# Tuning an antibody against ClpS, one mutation at a time

The target is ClpS, the ATP-dependent Clp protease adaptor protein from Kutzneria.

Target sequence: MKQWQVVVHDDAVNFYAVVVDVLNRVGGLSYDNAIEAAKRIQETGMVAISSTSQHAAELTAVRLRGYGLDATIAWSKS

Starting antibody, heavy and light variable domains, each chain numbered sequentially from its first residue: VH: EVQLVESGGGLVQPGGSLRLSCAASGFTVRDSMIHWVRQAPGKGLEWVASIHEDLDIISYADSVKGRFTISADTSKNTAYLQMNSLRAEDTAVYYCARQFSRALDYWGQGTLVTVSS VL: DIQMTQSPSSLSASVGDRVTITCRASQSIEKSLAWYQQKPGKAPKLLIYSASILQSGVPSRFSGSRSGTDFTLTISSLQPEDFATYYCQQSGSTTWTFGQGTKVEIK

Predicted structure:
Amino acid sequence: MKQWQVVVHDDAVNFYAVVVDVLNRVGGLSYDNAIEAAKRIQETGMVAISSTSQHAAELTAVRLRGYGLDATIAWSKS
Amino acid sequence: EVQLVESGGGLVQPGGSLRLSCAASGFTVRDSMIHWVRQAPGKGLEWVASIHEDLDIISYADSVKGRFTISADTSKNTAYLQMNSLRAEDTAVYYCARQFSRALDYWGQGTLVTVSS
Amino acid sequence: DIQMTQSPSSLSASVGDRVTITCRASQSIEKSLAWYQQKPGKAPKLLIYSASILQSGVPSRFSGSRSGTDFTLTISSLQPEDFATYYCQQSGSTTWTFGQGTKVEIK
């Protein structure tokens, strides 16, 4: 039901295409899933991406922030 | 246009209970992070609680844990703050606000809660 | 919890003055800081988010900057409508905190 998630928040800095590219290459999402995640961010202001553990979520969030995305972690329902 | 309207404030005795409502329009509460922030008379802002209903993400300030419960009714597009075991130090104007980019971009006008004998 | 130390608690200034308000975080929050303006009897208004990004509709005389855990709000030329109380707010953890506020008064 709940699991560790990487939460990516909308911002005024990154273009849609940049968000898709970073989610695909760094976030570990397939290209199609990166598109859907980026659309979700635009529509609702954030999206949750599943992770295998708290440590994995933290590492992914740090990497996404390094590429300029606004990422946090949460214990949440997918 | 995005709006939030708080209601339910009033005068209550210590130990009492009160439920605040935050009616939202122009966006969907289910898909948003909603926060409660309070301000005691003449004092600064204090964050109280937050909820993302769809993701079931809920957080509380230590000062209210165990006494306050944040919730949402998605069919009414409304968030709530149930306040139990109220104390004099809970006296404040209570704002609800919407999160965007980990800041609060829209706020209601607030509802006053007074806890006094 | 992450503590936000805001200074000064109040200041007096004249129209046209450059005003600087600072917040210091008790630990790293990267860019997870917002600035708000509040006038008496009104809800706070978001000015700046992500430390330095100006909210839509906010005049360009407002700016924010970061050096490590030190954050600064600057008003380049104070206007009559800028007399208010200003708050910083961190979102670097799941529990958010505000600075104690800075009241900007007319000299």
């Amino acid at each position: 039901m709940k699991q560790w998630q990487v939460v990516v928040h909308d911002d005024a800095v990154n273009f849609y295409a940049v968000v898709v590219d970073v989610l695909n290459r760094v976030g570990g999402l397939s290209y199609d899933n990166a598109i859907e995640a980026a659309k979700r961010i635009q529509e609702t202001g954030m999206v949750a991406i599943s992770s295998t553990s708290q440590h994995a979520a933290e590492l992914t969030a740090v990497r996404l922030r390094g590429y300029g995305l606004d990422a946090t972690i949460a214990w949440s329902k997918s | 246009e995005v709006q939030l309207v708080e209601s339910g404030g009033g005068l209550v005795q210590p130990g009492g209970s009160l439920r605040l409502s935050c009616a939202a329009s122009g966006f969907t509460v289910r898909d948003s992070m909603i926060h409660w922030v309070r301000q005691a008379p003449g004092k600064g802002l204090e964050w109280v609680a937050s909820i993302h209903e769809d993701l079931d993400i809920i957080s509380y300030a230590d000062s209210v844990k165990g006494r306050f419960t944040i919730s949402a009714d998605t069919s009414k597009n409304t968030a709530y703050l149930q306040m139990n075991s109220l104390r004099a130090e809970d006296t404040a104007v209570y704002y609800c606000a919407r999160q965007f980019s980990r800041a609060l971009d829209y706020w209601g006008q607030g509802t006053l809660v007074t806890v006094s004998s | 919890d992450i503590q936000m130390t805001q200074s000064p608690s109040s200041l007096s200034a004249s129209v046209g003055d450059r005003v600087t308000i600072t917040c210091r975080a008790s630990q790293s929050i990267e860019k997870s800081l917002a600035w708000y303006q509040q006038k008496p009897g009104k809800a706070p208004k978001l000015l700046i988010y992500s430390a330095s990004i100006l909210q839509s509709g906010v005049p360009s005389r407002f700016s924010g900057s970061r050096s490590g855990t030190d954050f600064t709000l600057t008003i380049s030329s104070l206007q009559p409508e800028d007399f208010a109380t200003y708050y910083c707010q961190q979102s670097g953890s799941t529990t958010w905190t505000f600075g104690q506020g800075t009241k900007v008064e007319i000299k």

Every structure and every verdict on binding below was computed from a modelled interface, and none was measured.

## Heavy-chain positions 102 and 52

The first mutant carried R to W at position 102, in the third heavy-chain loop (CDR-H3). The original arginine lay against H9 and T72 of the target and formed a salt bridge with the target's D70. By the model, the mutant was less likely to bind, so the template stayed as it was. The tryptophan could not be placed with confidence, so it has no contacts to read. A likely reason is charge: tryptophan is large but neutral, and cannot pair with an aspartate as arginine does.

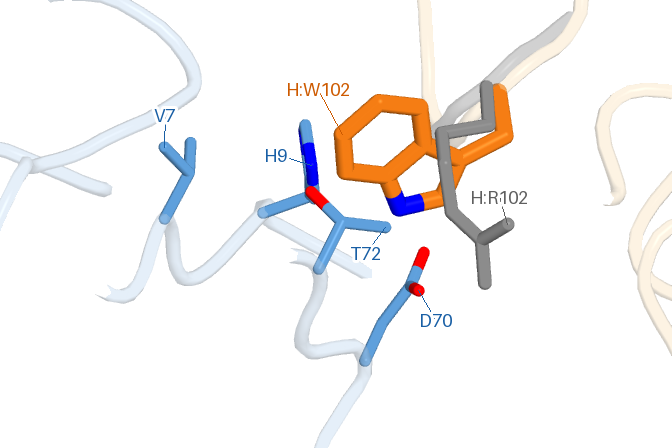
Heavy-chain R to W at position 102, laid onto the earlier design's pose, with the old side chain in gray, the new one in orange and target residues V7, H9, D70 and T72 in blue. Throughout, dashed lines are the polar contacts of just the one model drawn; the text goes by what most predictions agree on, which may be fewer bonds.

Next came H to L at heavy-chain position 52, in CDR-H2, where the histidine rested against the target's M46. This mutation was predicted to be harmful, and the template was kept. Again the model settled on no trustworthy placement for the new residue. The contacts do not explain the result, since a greasy leucine might have been expected to suit a methionine.

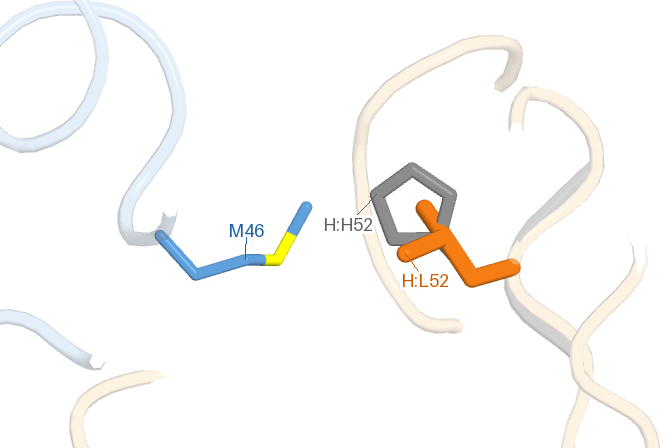
Heavy-chain H to L at position 52, with target residue M46.

## Light-chain position 94

The third mutant changed the light chain: T to D at position 94, in CDR-L3. The threonine had no steady contact with the target. The mutation was predicted to be helpful, and the mutant became the new template. Yet the aspartate had no steady contact either. The differences lay in the heavy chain, where F100 now also reached the target's E43, and S101 exchanged a hydrogen bond to the backbone of D10 for one to its side chain. Why a change at position 94 should matter is not something the contacts show.

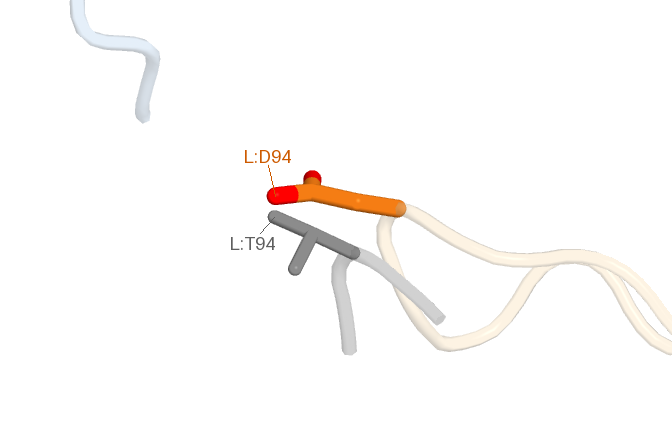
Light-chain T to D at position 94, with no target residue close enough to be drawn.

## The second and third heavy-chain loops

The fourth mutant paired two heavy-chain mutations, D to E at position 56 and R to Y at position 102. In the template, D56 of CDR-H2 formed a salt bridge with the target's K2, made a backbone hydrogen bond to it and also lay against K77, while R102 held its salt bridge with D70 and touched H9. By the model this mutant was far less likely to bind, and the template stood. Neither new residue had a reliable placement. Tyrosine, like tryptophan, lacks the positive charge that suits D70, which may account for part of the drop, but the pair cannot be separated.

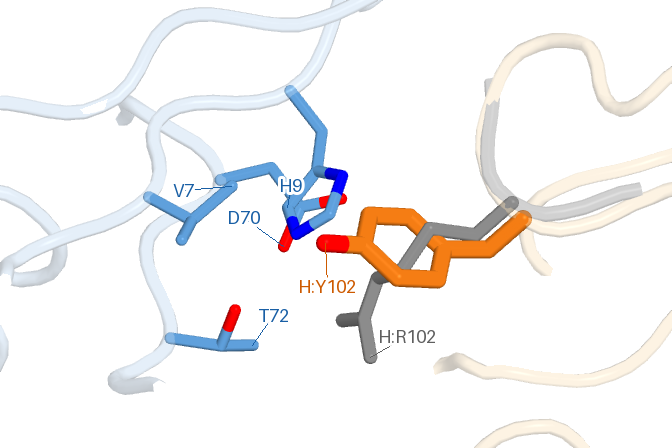
Heavy-chain R to Y at position 102, laid onto the earlier design's pose, with target residues V7, H9, D70 and T72.

Another double mutant combined L to Q at heavy-chain position 55 with F to L at heavy-chain position 100. L55, in CDR-H2, covered the target's A48 and shared a backbone-to-backbone hydrogen bond with K77. F100, in CDR-H3, spread over D10, E43, T44 and G45. The pair was predicted to be very harmful and was not carried forward. No dependable contacts emerged for either residue. Glutamine's polar end is probably a poor match for an alanine, though the blame cannot be divided between the two mutations.

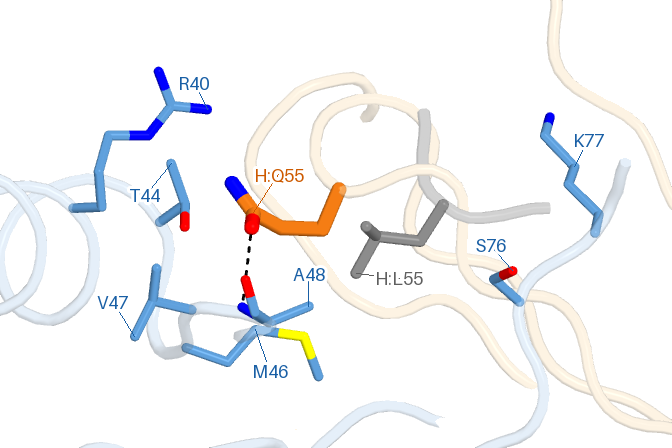
Heavy-chain L to Q at position 55, with target residues including T44, M46, A48 and K77.

The sixth mutant took the same F100 to R, by itself. The phenylalanine's neighbours were still D10, E43, T44 and G45. This mutant was more likely to bind, by the model, and replaced the template. The arginine's side chain now hydrogen-bonded to the backbone of T44 and lay against that residue, a bond phenylalanine cannot make and a plausible reason for the gain. Elsewhere in the heavy chain, M33 came up against M46, R102 regained T72, and S101 added a backbone hydrogen bond to D10. In exchange, L55 lost its backbone bond with K77, and D56 lost its backbone bond and its packing at K2.

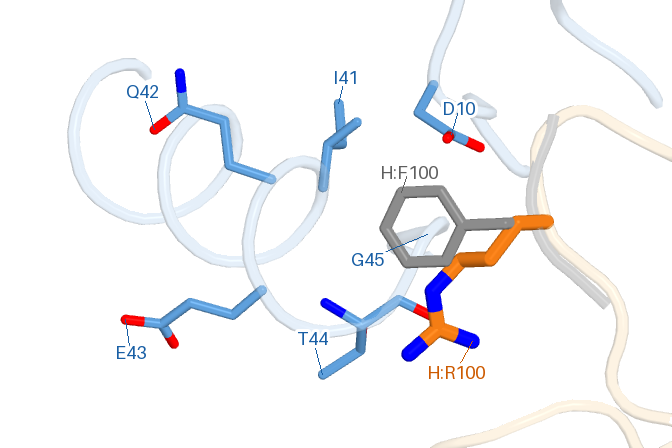
Heavy-chain F to R at position 100, with target residues including D10, E43, T44 and G45.

R to L at heavy-chain position 102 followed. The arginine was touching H9 and T72 and bridging to D70. The mutation was predicted to be harmful, so the template remained. The leucine did sit against H9 and D70, and the backbone bonds of L55 to K77 and of D56 to K2 returned. Even so, an uncharged side chain cannot form the salt bridge with D70, which probably outweighed these contacts.

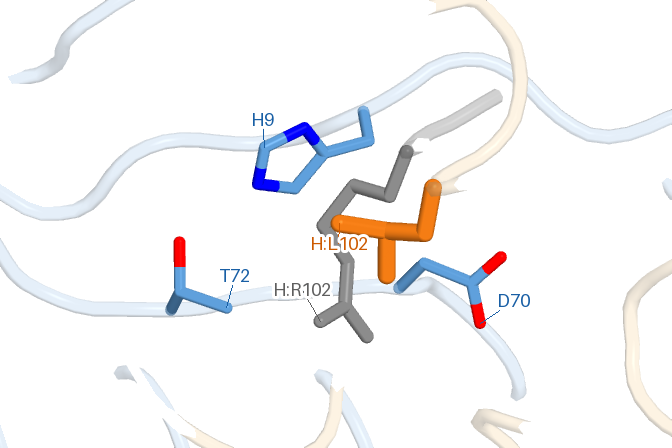
Heavy-chain R to L at position 102, with target residues H9, D70 and T72.

## The first and second heavy-chain loops

The next mutant joined D to Y at heavy-chain position 31 with L to M at heavy-chain position 55. D31, in CDR-H1, formed a salt bridge with the target's R40 and touched T44; L55 covered A48, with a backbone hydrogen bond to S76. The pair was predicted to be harmless, about level with the template, which was retained. Y31 still met R40 and T44, and M55 reached M46 and V47 as well as A48. Perhaps tyrosine's broad ring made up for the lost charge pairing.

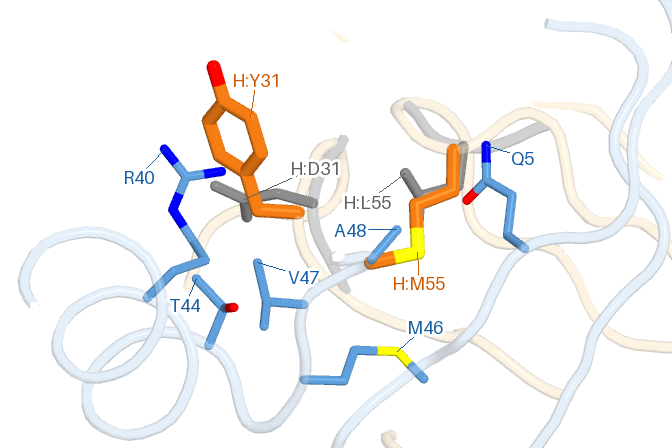
Heavy-chain D to Y at position 31 and L to M at position 55, with target residues including R40, T44, M46 and A48.

Methionine at heavy-chain position 55 appeared again, this time with H to L at heavy-chain position 52. H52 touched M46, and L55 had the same contacts as before. By the model, this mutant was less likely to bind, and the template held. Both new residues kept their predecessors' contacts, and D31 gained a backbone hydrogen bond to T44. On the light chain, however, E30 lost its salt bridge with the target's R65, and Y49 came away from A12. The loss of that charge pair may have contributed, but how the mutations caused it is unclear.

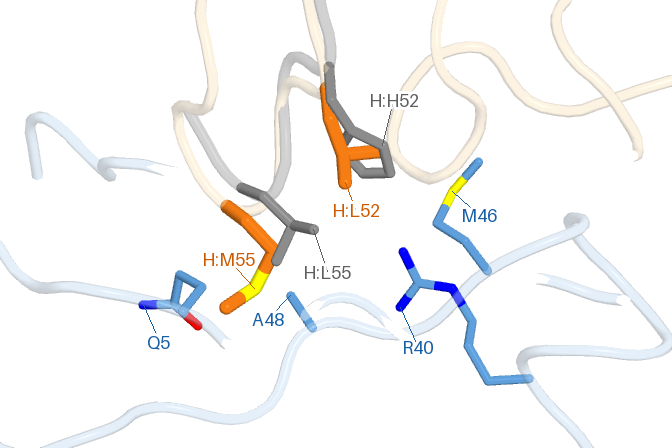
Heavy-chain L to M at position 55 and H to L at position 52, with target residues Q5, R40, M46 and A48.

The tenth mutant had D to Y at position 56 and I to A at position 57, both in CDR-H2 of the heavy chain. In this template D56 lay against K77, and I57 against A74. The outcome was a large predicted loss, and the mutant was dropped. Y56 stayed on K77, but A57 only grazed S76, and M33 lost M46. Alanine is much smaller than isoleucine, so a thinner nonpolar contact is a reasonable suspicion, although the change at 56 may share the blame.

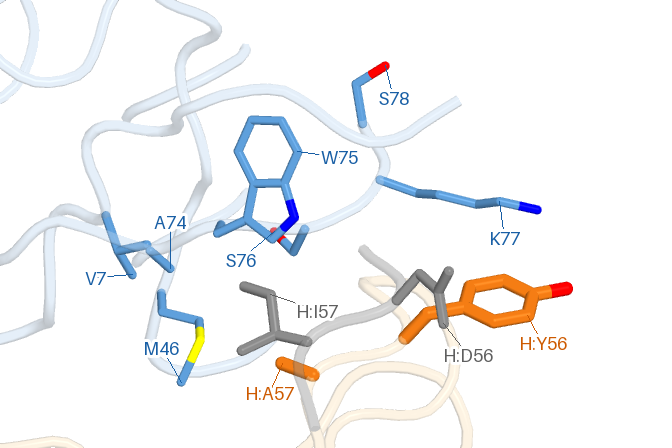
Heavy-chain D to Y at position 56 and I to A at position 57, with target residues including M46, A74, S76 and K77.

## Heavy-chain position 31 and light-chain position 49

Here D to V at heavy-chain position 31 was joined by Y to L at light-chain position 49, a framework residue. D31 had its salt bridge with R40 and its contact with T44, and Y49 touched A12. Together the mutations were predicted to be helpful, and the mutant became the template. V31 kept T44 but gave up the charge pairing with R40, while L49 made only slight contact with A12. These contacts do not explain the gain, and nothing shows which mutation brought it.

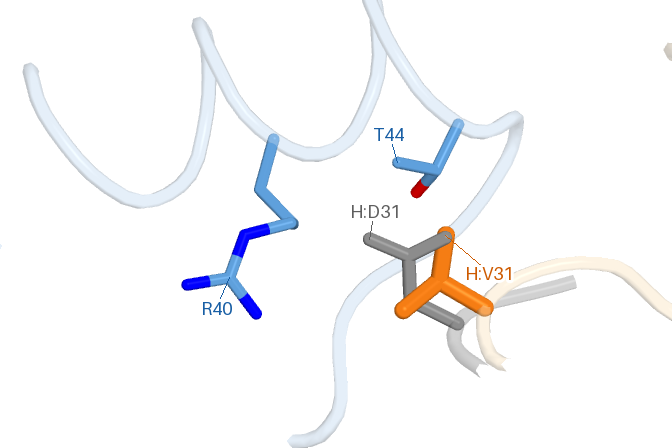
Heavy-chain D to V at position 31, with target residues R40 and T44.

## Heavy-chain position 55 and its neighbours

L to Q at heavy-chain position 55 was now tried alone. The leucine covered A48 and had its backbone-to-backbone bond with K77 again. The mutant was less likely to bind, by the model, and the template was unchanged. Glutamine kept both contacts, so the contact pattern alone does not account for the drop. Its polar side chain, less at ease against alanine, may do so.

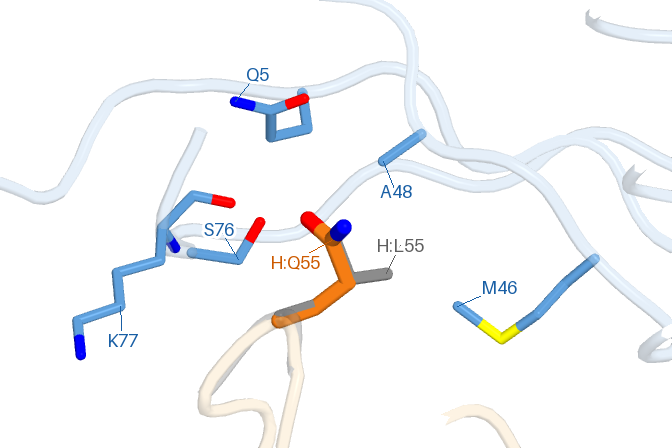
Heavy-chain L to Q at position 55, with target residues Q5, M46, A48, S76 and K77.

R to Y at heavy-chain position 100 came next. The arginine held its side-chain hydrogen bond to the backbone of T44 and lay against T44 and G45. The mutation was predicted to be very harmful, and the template was kept. Tyrosine turned up against D10 instead, and S101 lost its backbone hydrogen bond to that residue, bonding to D10's backbone through its side chain. The missing bond to T44 is the likeliest cost.

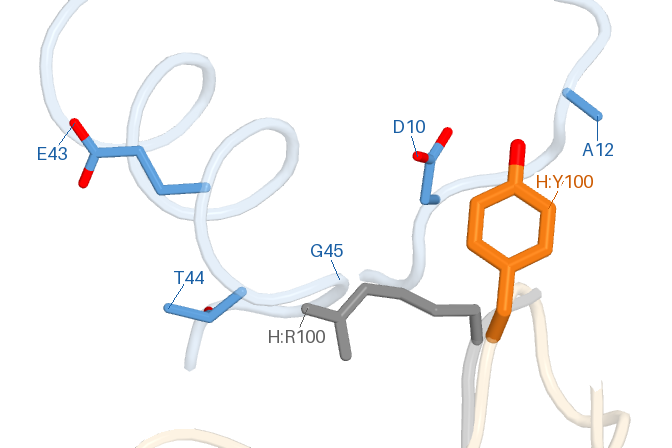
Heavy-chain R to Y at position 100, with target residues D10, A12, E43, T44 and G45.

Heavy-chain position 55 then went from L to V, the leucine still having its contacts with A48 and K77. This was predicted to be harmful, and the template stood. Valine kept the backbone bond with K77 but lost A48, probably because its side chain is shorter.

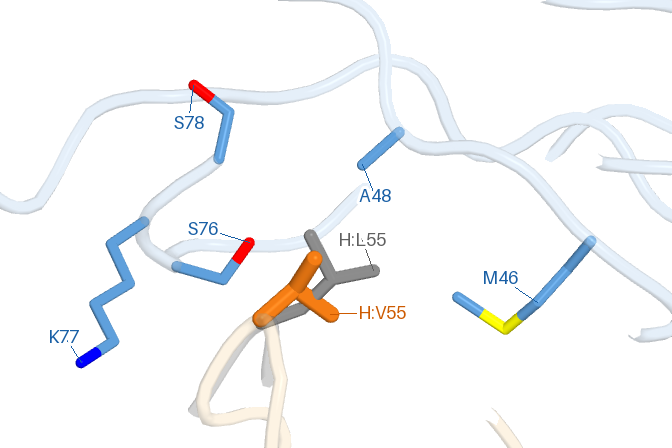
Heavy-chain L to V at position 55, with target residues M46, A48, S76, K77 and S78.

The following mutant combined S to Y at heavy-chain position 32 with D to R at heavy-chain position 56. S32, in CDR-H1, had no steady target contact; D56 bridged to K2 and also touched K77. By the model, binding became far less likely, and the template was kept. Y32 did gain a hydrogen bond to the backbone of E43 and a contact with T44, but R56 lost K2 and lay against K77. Putting a positive charge among lysines probably hurt, though the pair leaves Y32's share unknown.

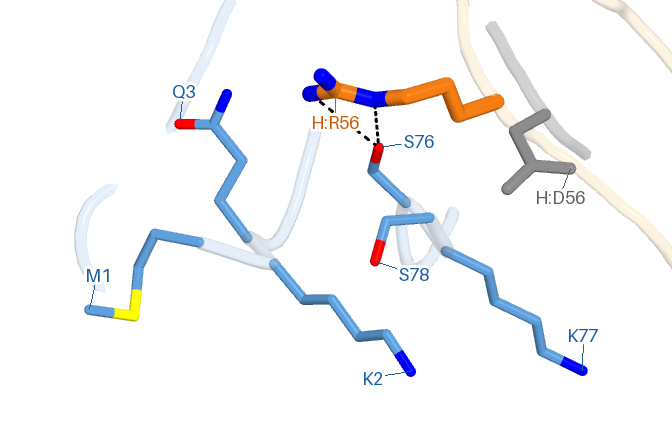
Heavy-chain D to R at position 56, with target residues including K2, S76 and K77.

R to F at heavy-chain position 100 was paired with E to D at light-chain position 30, in CDR-L1. R100 was bonded to T44's backbone, and E30 formed a salt bridge with R65. The pair was predicted to be harmful and went no further. F100 covered D10, T44 and G45, D30 found no steady partner, and R102 lost T72. Two polar links had gone, a likely cause, but their separate costs cannot be told.

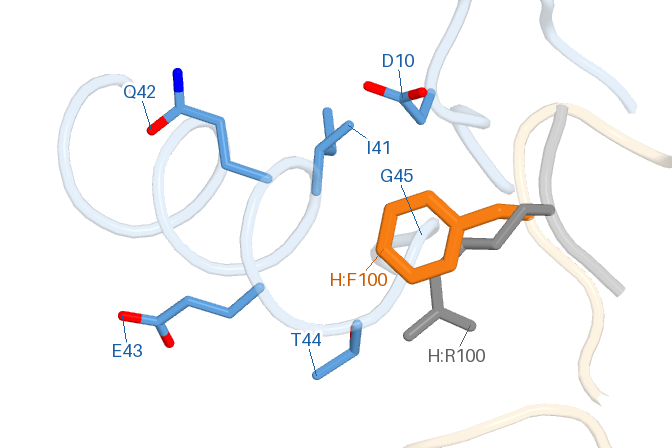
Heavy-chain R to F at position 100, with target residues including D10, E43, T44 and G45.

L to Y at heavy-chain position 55 was also tried alone, in place of the leucine on A48 with its backbone bond to K77. It was predicted to be harmless, with no real change, so the template was kept. Tyrosine touched R40, M46, V47, A48 and S78, hydrogen-bonded to A48's backbone and retained the K77 bond, while D54 gained a salt bridge with R40. Why so many added contacts brought no predicted gain is not clear.

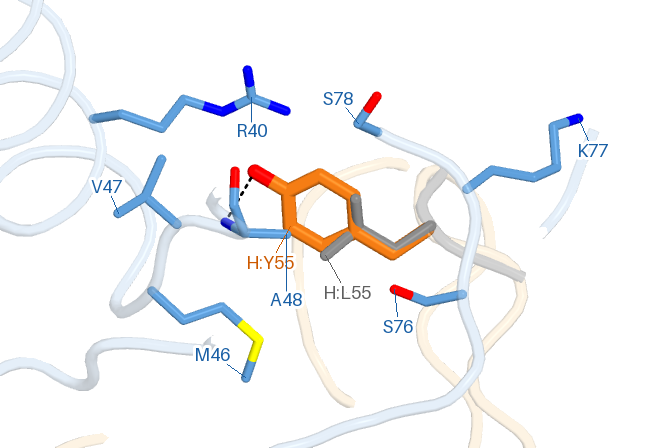
Heavy-chain L to Y at position 55, with target residues including R40, M46, A48 and K77.

## The whole interface

The best design was therefore the template set by the mutant with V31 and L49. It carried heavy-chain D31V and F100R and light-chain Y49L and T94D, and by the model it was far more likely to bind than the starting antibody.

Final design: VH: EVQLVESGGGLVQPGGSLRLSCAASGFTVRVSMIHWVRQAPGKGLEWVASIHEDLDIISYADSVKGRFTISADTSKNTAYLQMNSLRAEDTAVYYCARQRSRALDYWGQGTLVTVSS VL: DIQMTQSPSSLSASVGDRVTITCRASQSIEKSLAWYQQKPGKAPKLLILSASILQSGVPSRFSGSRSGTDFTLTISSLQPEDFATYYCQQSGSDTWTFGQGTKVEIK

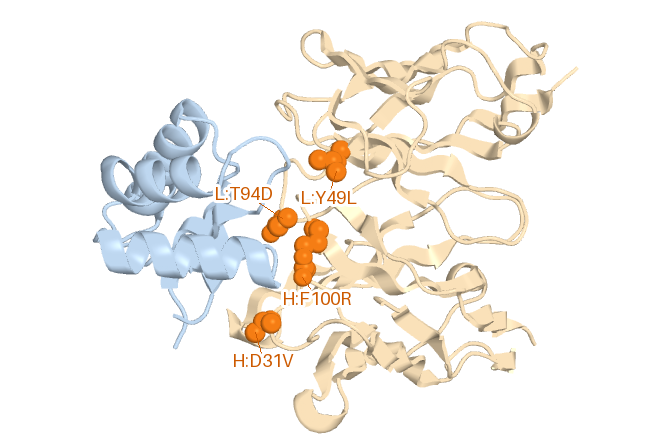
The whole final complex, with the target in pale blue, the binder in pale orange and the side chains that differ from the start as orange spheres.

## What ClpS wants from a binder

The predictions favor arginine at heavy-chain position 102, facing the target's D70. Tryptophan and leucine each failed there alone, and tyrosine failed in company. They also favor arginine at heavy-chain position 100, bonded to T44's backbone: it beat phenylalanine directly, and tyrosine in its place was very harmful.

Heavy-chain position 55, over A48, favored a sizeable, mostly nonpolar side chain. Leucine and tyrosine were about equal, and methionine was harmless in one pair, whereas valine and glutamine were harmful alone. Histidine was favored at heavy-chain position 52, beside M46, for reasons the contacts do not reveal.

Other lessons are less certain. An acid at heavy-chain position 56 suits K2 and K77, and every replacement there, even glutamate, came with a large predicted loss, but always beside a second mutation. Isoleucine at 57 and light-chain E30, which pairs with R65, also look worth keeping, though neither was tested alone. The salt bridge from heavy-chain D31 to R40 seemed dispensable, since both mutants that replaced D31 held level or improved. Light-chain T94D helped without touching the target.

What to avoid, then, is removing the positive charge opposite D70, placing a positive one beside K2 and K77, or shrinking the side chain over A48. Nor should added contacts be taken as a promise of better predicted binding.